# A nanobody against a UrcA family protein

The binder covers a mostly nonpolar surface on a UrcA family protein from Alphaproteobacteria, where strands near the start of the chain lie beside helices. The nanobody's CDR3 loop runs along a strand, pairing backbone with backbone, while CDR2 rests on the helices.

Target sequence: MLVAAAVATSAVETWTAGDDGLTQRFAEDLRLATAAMTGPPLRATIAQIEPTSGGKWITTVTFRRAGRDIYVARCTRKERDLPQCAQRAAAAAERLLRKVR

Starting nanobody: QVQLVESGGGLVQPGGSLRLSCAASGFTISNALMGWYRQAPGKQRELVARFVIGIFTDYADSVKGRFTISGDNAKNTVYLQMNSLKPEDTAVYYCNALVLGSSGSGRVYEYWGQGTQVTVSS

Numbering is sequential along each chain, with no antibody scheme. All structures and binding effects here are computed, and only experiments could confirm them. Each mutant is built on, and compared with, the best design so far.

## The CDR3 loop and CDR2

Q: Binder S102, in CDR3, has no steady contact with the target. Is the S102F mutant predicted to bind more strongly?

A: No, it appears comparable, and S102 stays. Phenylalanine finds no lasting partner either, so its ring probably has nothing to bury itself against.

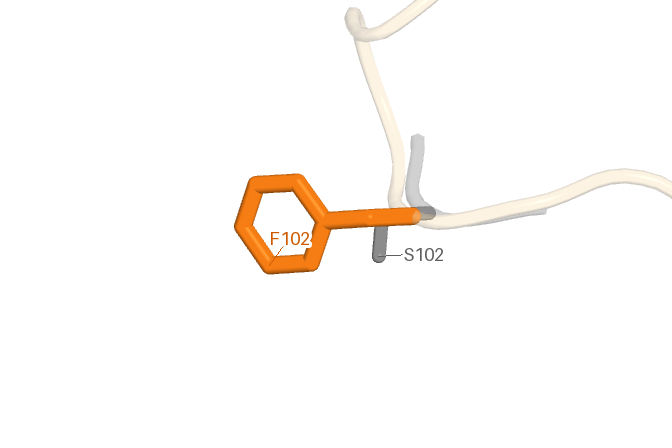
S102F, with no target residue near enough to draw; close-ups show old side chains in gray, new ones in orange and target residues in blue. Only one of the repeated predictions is pictured each time, with dashes for its possible hydrogen bonds; some don't hold up in repeat predictions, and the text doesn't count them.

Q: Binder I55 touches target D29, binder Y109 touches target V7, and binder E110 pairs its backbone with target A6. If built, would I55V/Y109D/E110V beat the best design so far?

A: Most likely yes, by prediction, and all three swaps carry forward. V55 still meets D29, D109 only grazes A6 and V7, and V110 adds side-chain contact with A6 to its backbone bond. Valine suits strands and nonpolar neighbors, but no swap can take sole credit.

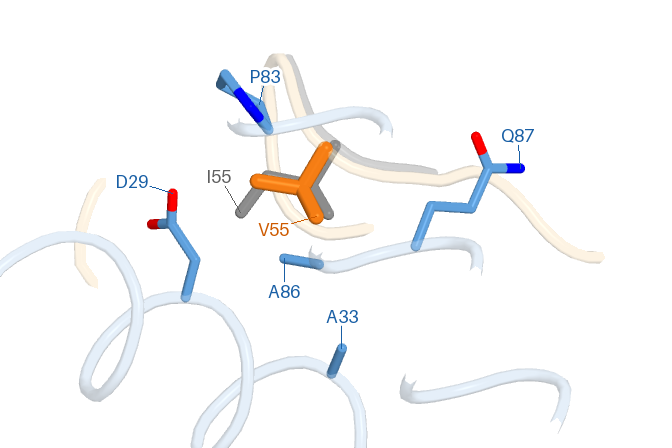
I55V among target D29, A33, P83, A86 and Q87.

Q: Binder F56, in CDR2, lies against target A33 and Q87. True or false: F56V would cost some binding.

A: False; predicted binding improves, and V56 is kept. It touches the same two residues. Binder V55 now reaches target A86, though binder V108 loses target A35. The smaller side chain may let CDR2 settle closer to the helices.

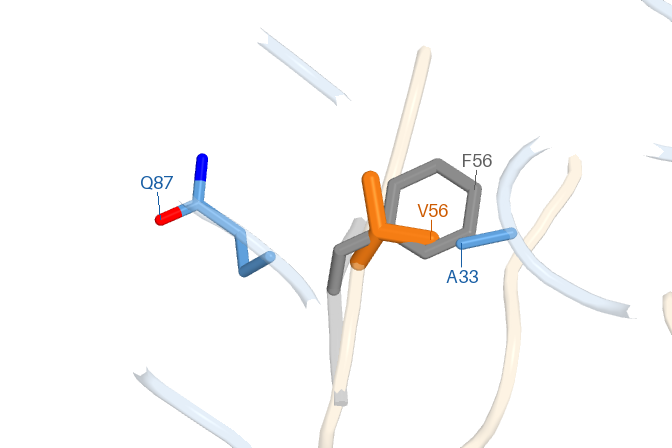
F56V beside target A33 and Q87.

## The target's first strand and its neighboring helix

Q: In CDR3, L98 touches target A35 and A36, G104 brushes target E13, T14 and R31, and Y111 covers target V3 and A5. How does L98Q/G104T/Y111R change affinity?

A: It lowers predicted affinity sharply, and the mutant is dropped. No reliable bound arrangement emerges. Putting polar or charged groups on two nonpolar patches is a plausible cause, though the swaps are not separated.

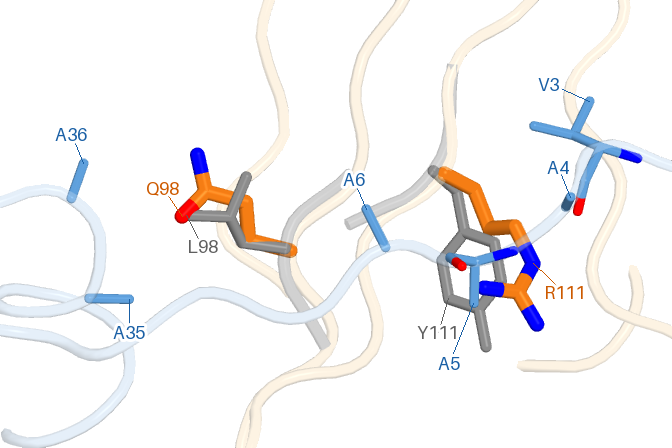
L98Q and Y111R overlaid on the earlier pose, near target V3, A5, A35 and A36.

Q: Binder V52, in CDR2, touches target L32, and binder V110 bonds to and rests on target A6. Is V52I/V110I predicted to bind more strongly?

A: No, it appears far weaker, so both valines stay. I110 keeps its contacts, I52 adds target A33, and binder V108 regains target A35. However, binder V55 loses target D29 and A86, and binder V56 loses A33. Extra bulk at 52 may displace its neighbors, although I110 could contribute.

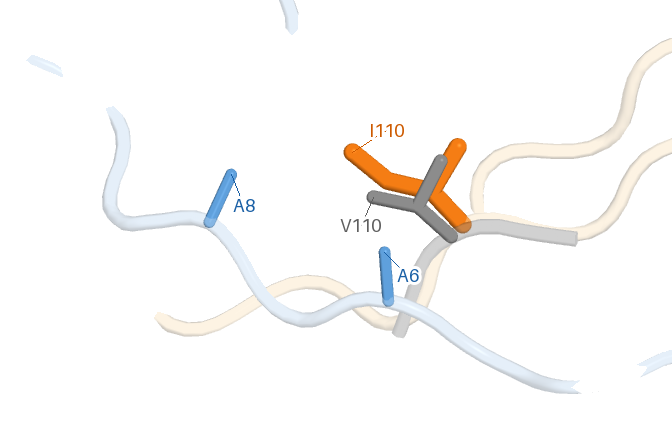
V110I beside target A6 and A8.

Q: In CDR3, G101 has no steady contact, and G106 pairs its backbone with target S10. Would G101N/G106S, once made, outdo the best design so far?

A: Most likely yes; predicted binding rises, and both swaps are kept. S106 retains the pairing and touches target E13. The backbones of binder N101, G104 and R107 now hydrogen-bond to target R31, and binder S105 settles against target T14. Replacing two flexible glycines may steady the loop around that arginine.

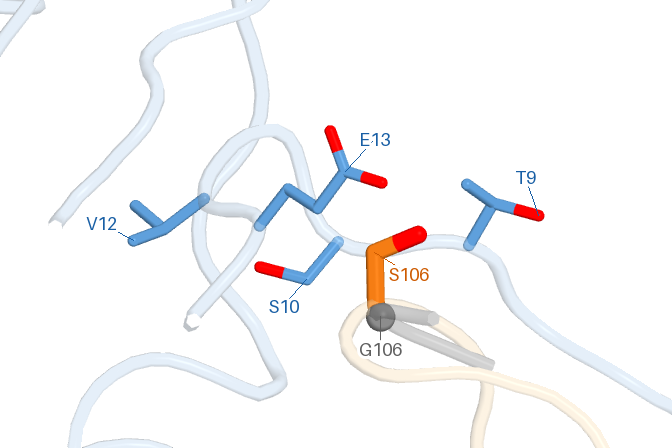
G106S among target T9, S10, V12 and E13.

Q: Binder Y111 rests on target A5. True or false: Y111R alone would cost some binding.

A: True; predicted binding drops steeply, and tyrosine stays. The model cannot place the binder with confidence. A flexible, charged arginine is probably a poor substitute for a flat ring over alanine.

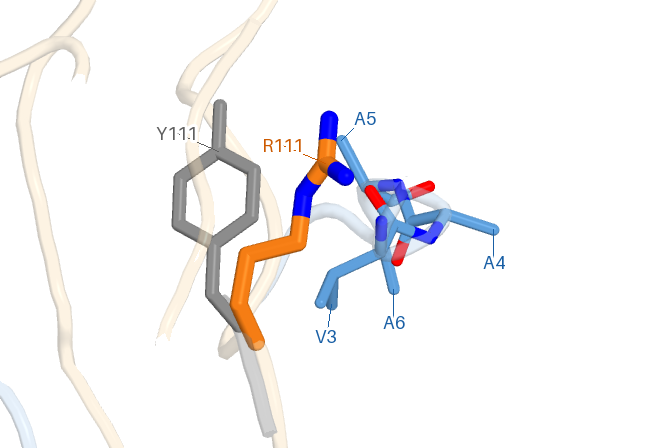
Y111R overlaid on the earlier pose, near target V3, A4, A5 and A6.

Q: Binder L98 touches target A35 and A36. Binder V108 pairs with target A8 and touches A8 and A35, while binder V110 pairs with target A6 and touches A6 and A8. What does L98S/V108T/V110P do to affinity?

A: It greatly lowers computed affinity, and none is kept. The binding position becomes uncertain. Serine and threonine reduce nonpolar cover, and proline lacks the backbone NH used in strand pairing; any of these could matter.

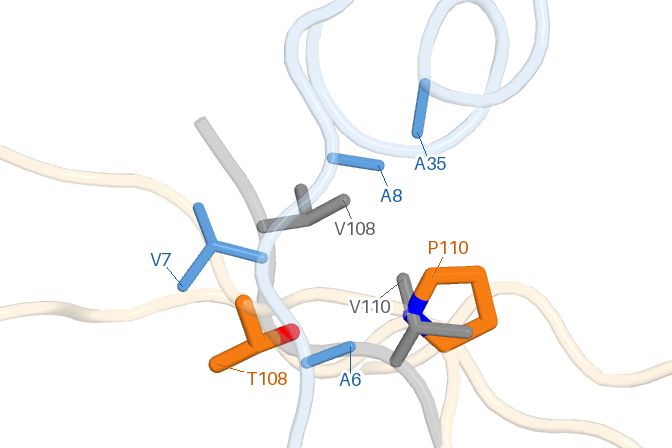
V108T and V110P overlaid on the earlier pose, near target A6, V7, A8 and A35.

## CDR2 on the helices

Q: Binder V56 touches target A33 and Q87. Is the reversal V56F predicted to bind more strongly?

A: No, it appears weaker, and valine stays. The ring touches the same residues, so the contacts do not explain the loss. Still, both directions of this swap favor the smaller side chain.

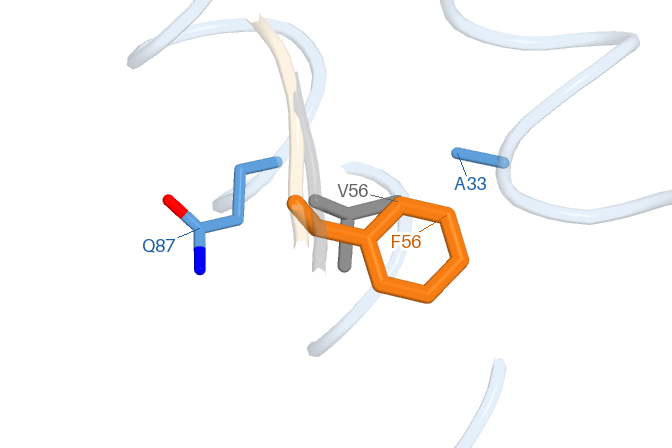
V56F beside target A33 and Q87.

## Along the CDR3 strand, with CDR1 alongside

Q: Binder A32, in CDR1, grazes target L32. Binder V110 lies on target A6 and A8, and binder Y111 on target A5. Would a built A32I/V110T/Y111F mutant bind better?

A: Probably not; it is predicted to fall far short and is set aside. No dependable complex emerges. Crowding at 32, added polarity at 110 or the missing hydroxyl at 111 could each be responsible.

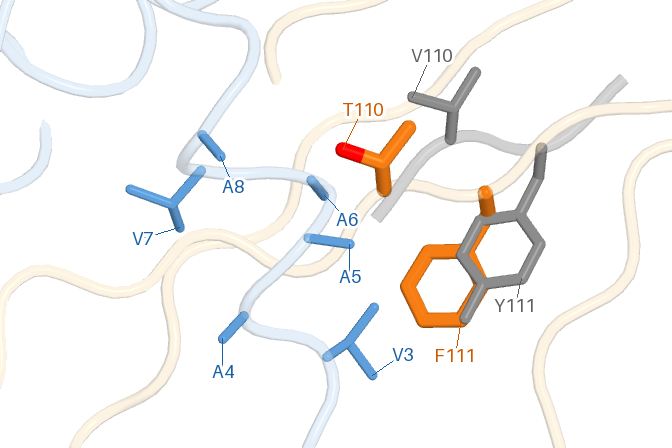
V110T and Y111F along target V3 through A8.

Q: Take the same pair, binder V110 on target A6 and A8 and binder Y111 on target A5. True or false: V110L/Y111L would cost some binding.

A: True; the predicted loss is large, so neither is adopted. The binder has no convincing placement. Both leucines are nonpolar, which suggests that shape also matters at one or both positions.

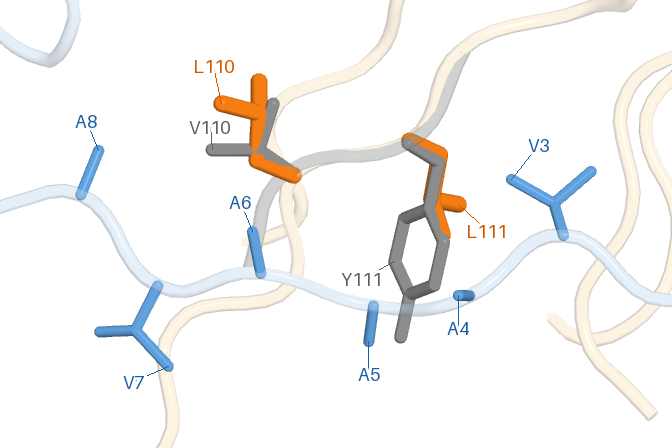
V110L and Y111L overlaid on the earlier pose, along target V3 through A8.

Q: Binder N101 bonds through its backbone to target R31. Binder S106 pairs with target S10 and touches E13, and binder V110 lies on target A6 and A8. How does reverting them, N101G/S106G/V110E, change affinity?

A: It lowers expected affinity, and the reversal is discarded. Backbone pairing survives, but binder positions 101 and 107 lose their bonds to R31, G106 leaves E13, and E110 touches A6 without A8. A looser loop and thinner packing may share the cost.

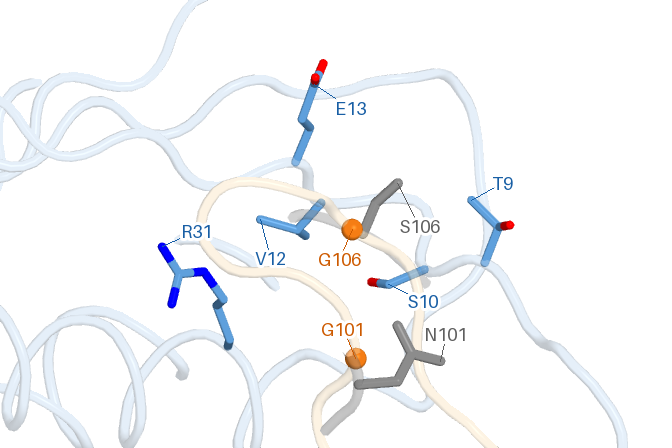
N101G and S106G near target T9, S10, V12, E13 and R31.

Q: Binder Y111 covers target A5. Is Y111D predicted to bind more strongly?

A: No, it appears much weaker, and Y111 remains. No trustworthy pose is found. Both charges fare badly here, so losing the ring's cover seems more important than the sign of the charge.

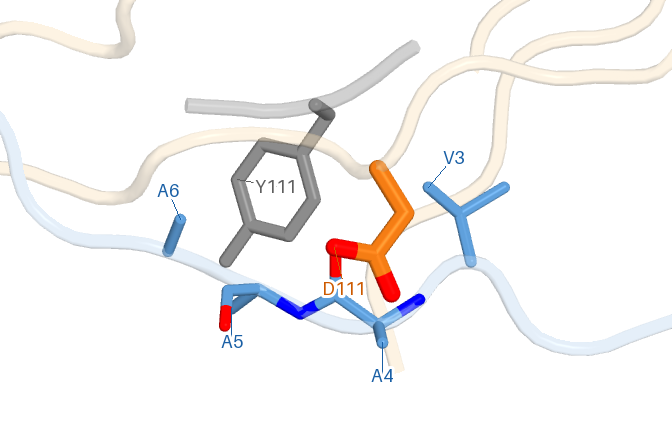
Y111D overlaid on the earlier pose, near target V3, A4, A5 and A6.

## The CDR3 tip and its flanks

Q: Binder S105 touches target T14 and hydrogen-bonds to it through backbone and side chain. If made, would S105Q beat the best design so far?

A: Probably not; they are predicted to be even, and serine stays. Glutamine keeps only the backbone pairing among those bonds but lies against target E13, T14 and W15. Broader contact may offset the lost bonds.

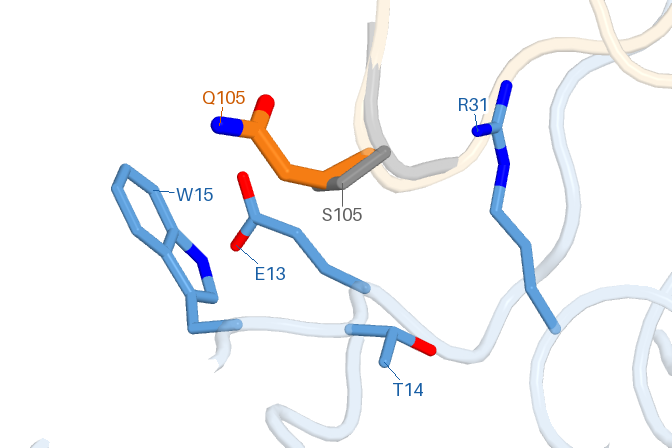
S105Q among target E13, T14, W15 and R31.

Q: Binder L98 touches target A35 and A36, binder S106 meets target S10 and E13, and binder R107 touches target V7 and bonds to R31. True or false: L98W/S106K/R107Q would cost some binding.

A: True; modelled binding falls, and the mutant is not kept. W98 adds target A8, K106 adds target T9, and Q107 retains arginine's contacts. Yet binder S105 stops packing against target T14, as does binder V110 against target A6. Added bulk may shift the loop.

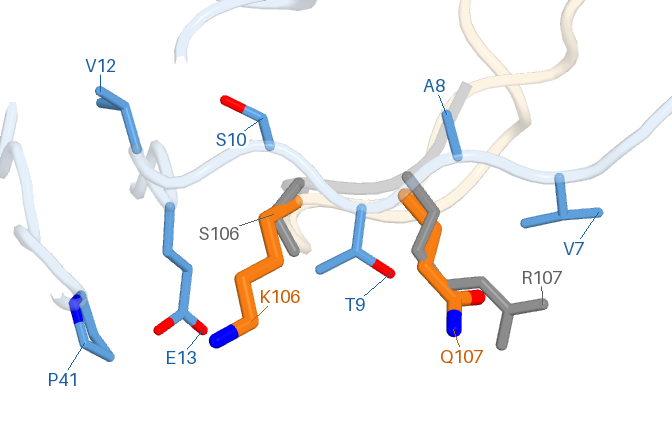
S106K and R107Q near target V7, T9, S10 and E13.

Q: Binder L33, in CDR1, brushes target L32, A35 and A36. Binder N101 bonds to target R31, and binder Y111 covers target A5. How does L33E/N101F/Y111G change affinity?

A: Predicted affinity falls greatly, and the mutant is dropped. Its placement is unresolved. Removing the Y111 ring could suffice, though charge beside a nonpolar helix face or bulk at 101 may contribute.

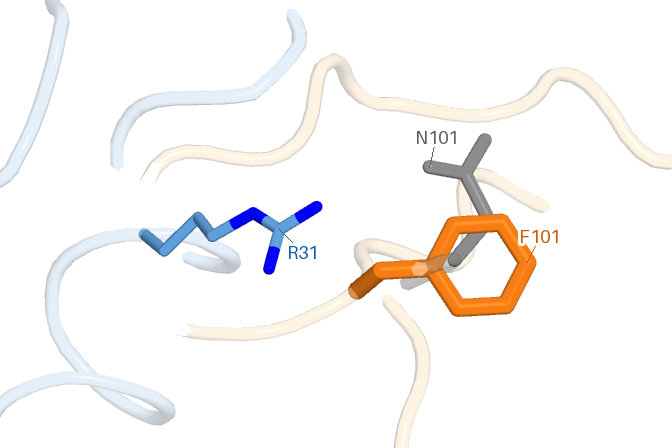
N101F overlaid on the earlier pose, near target R31.

## What this target wants

The best design overall carries I55V, F56V, G101N, G106S, Y109D and E110V. It is predicted to bind far better than the start, with a confidently modelled interface.

Final nanobody: QVQLVESGGGLVQPGGSLRLSCAASGFTISNALMGWYRQAPGKQRELVARFVIGVVTDYADSVKGRFTISGDNAKNTVYLQMNSLKPEDTAVYYCNALVLNSSGSSRVDVYWGQGTQVTVSS

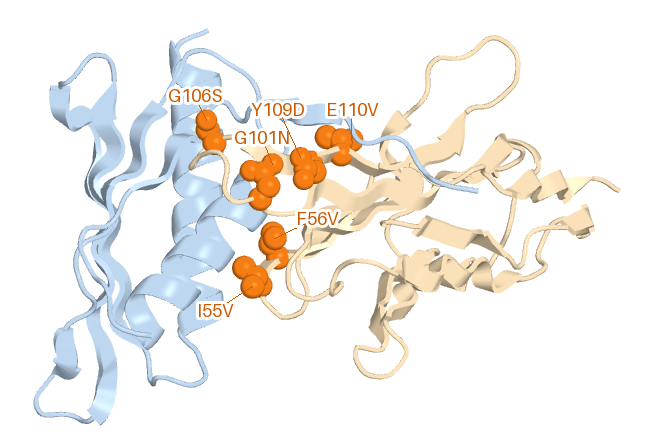
The final complex, with the target pale blue, the binder pale orange and changed side chains as orange spheres.

The predictions favor a CDR3 that pairs its backbone with the target: binder positions 110, 108, 106 and 105 with target A6, A8, S10 and T14. Binder V108, V110 and L98 supply nonpolar cover for the target's alanines, and Y111 supplies a ring over A5. The loop's backbone bonds to target R31, apparently helped by the N101/S106 pair, while binder L100 lies against target E28, R31 and L32.

On the helices, the predictions favor compact valines at binder positions 52, 55 and 56, with the clearest evidence at 56. Binder position 102 tolerates phenylalanine and 105 tolerates glutamine, without gain. The models argue against charge at 111 and a ring at 56. Extra bulk at 52, polar residues at 98 and proline at 110 also look risky, though each is tested only alongside other swaps.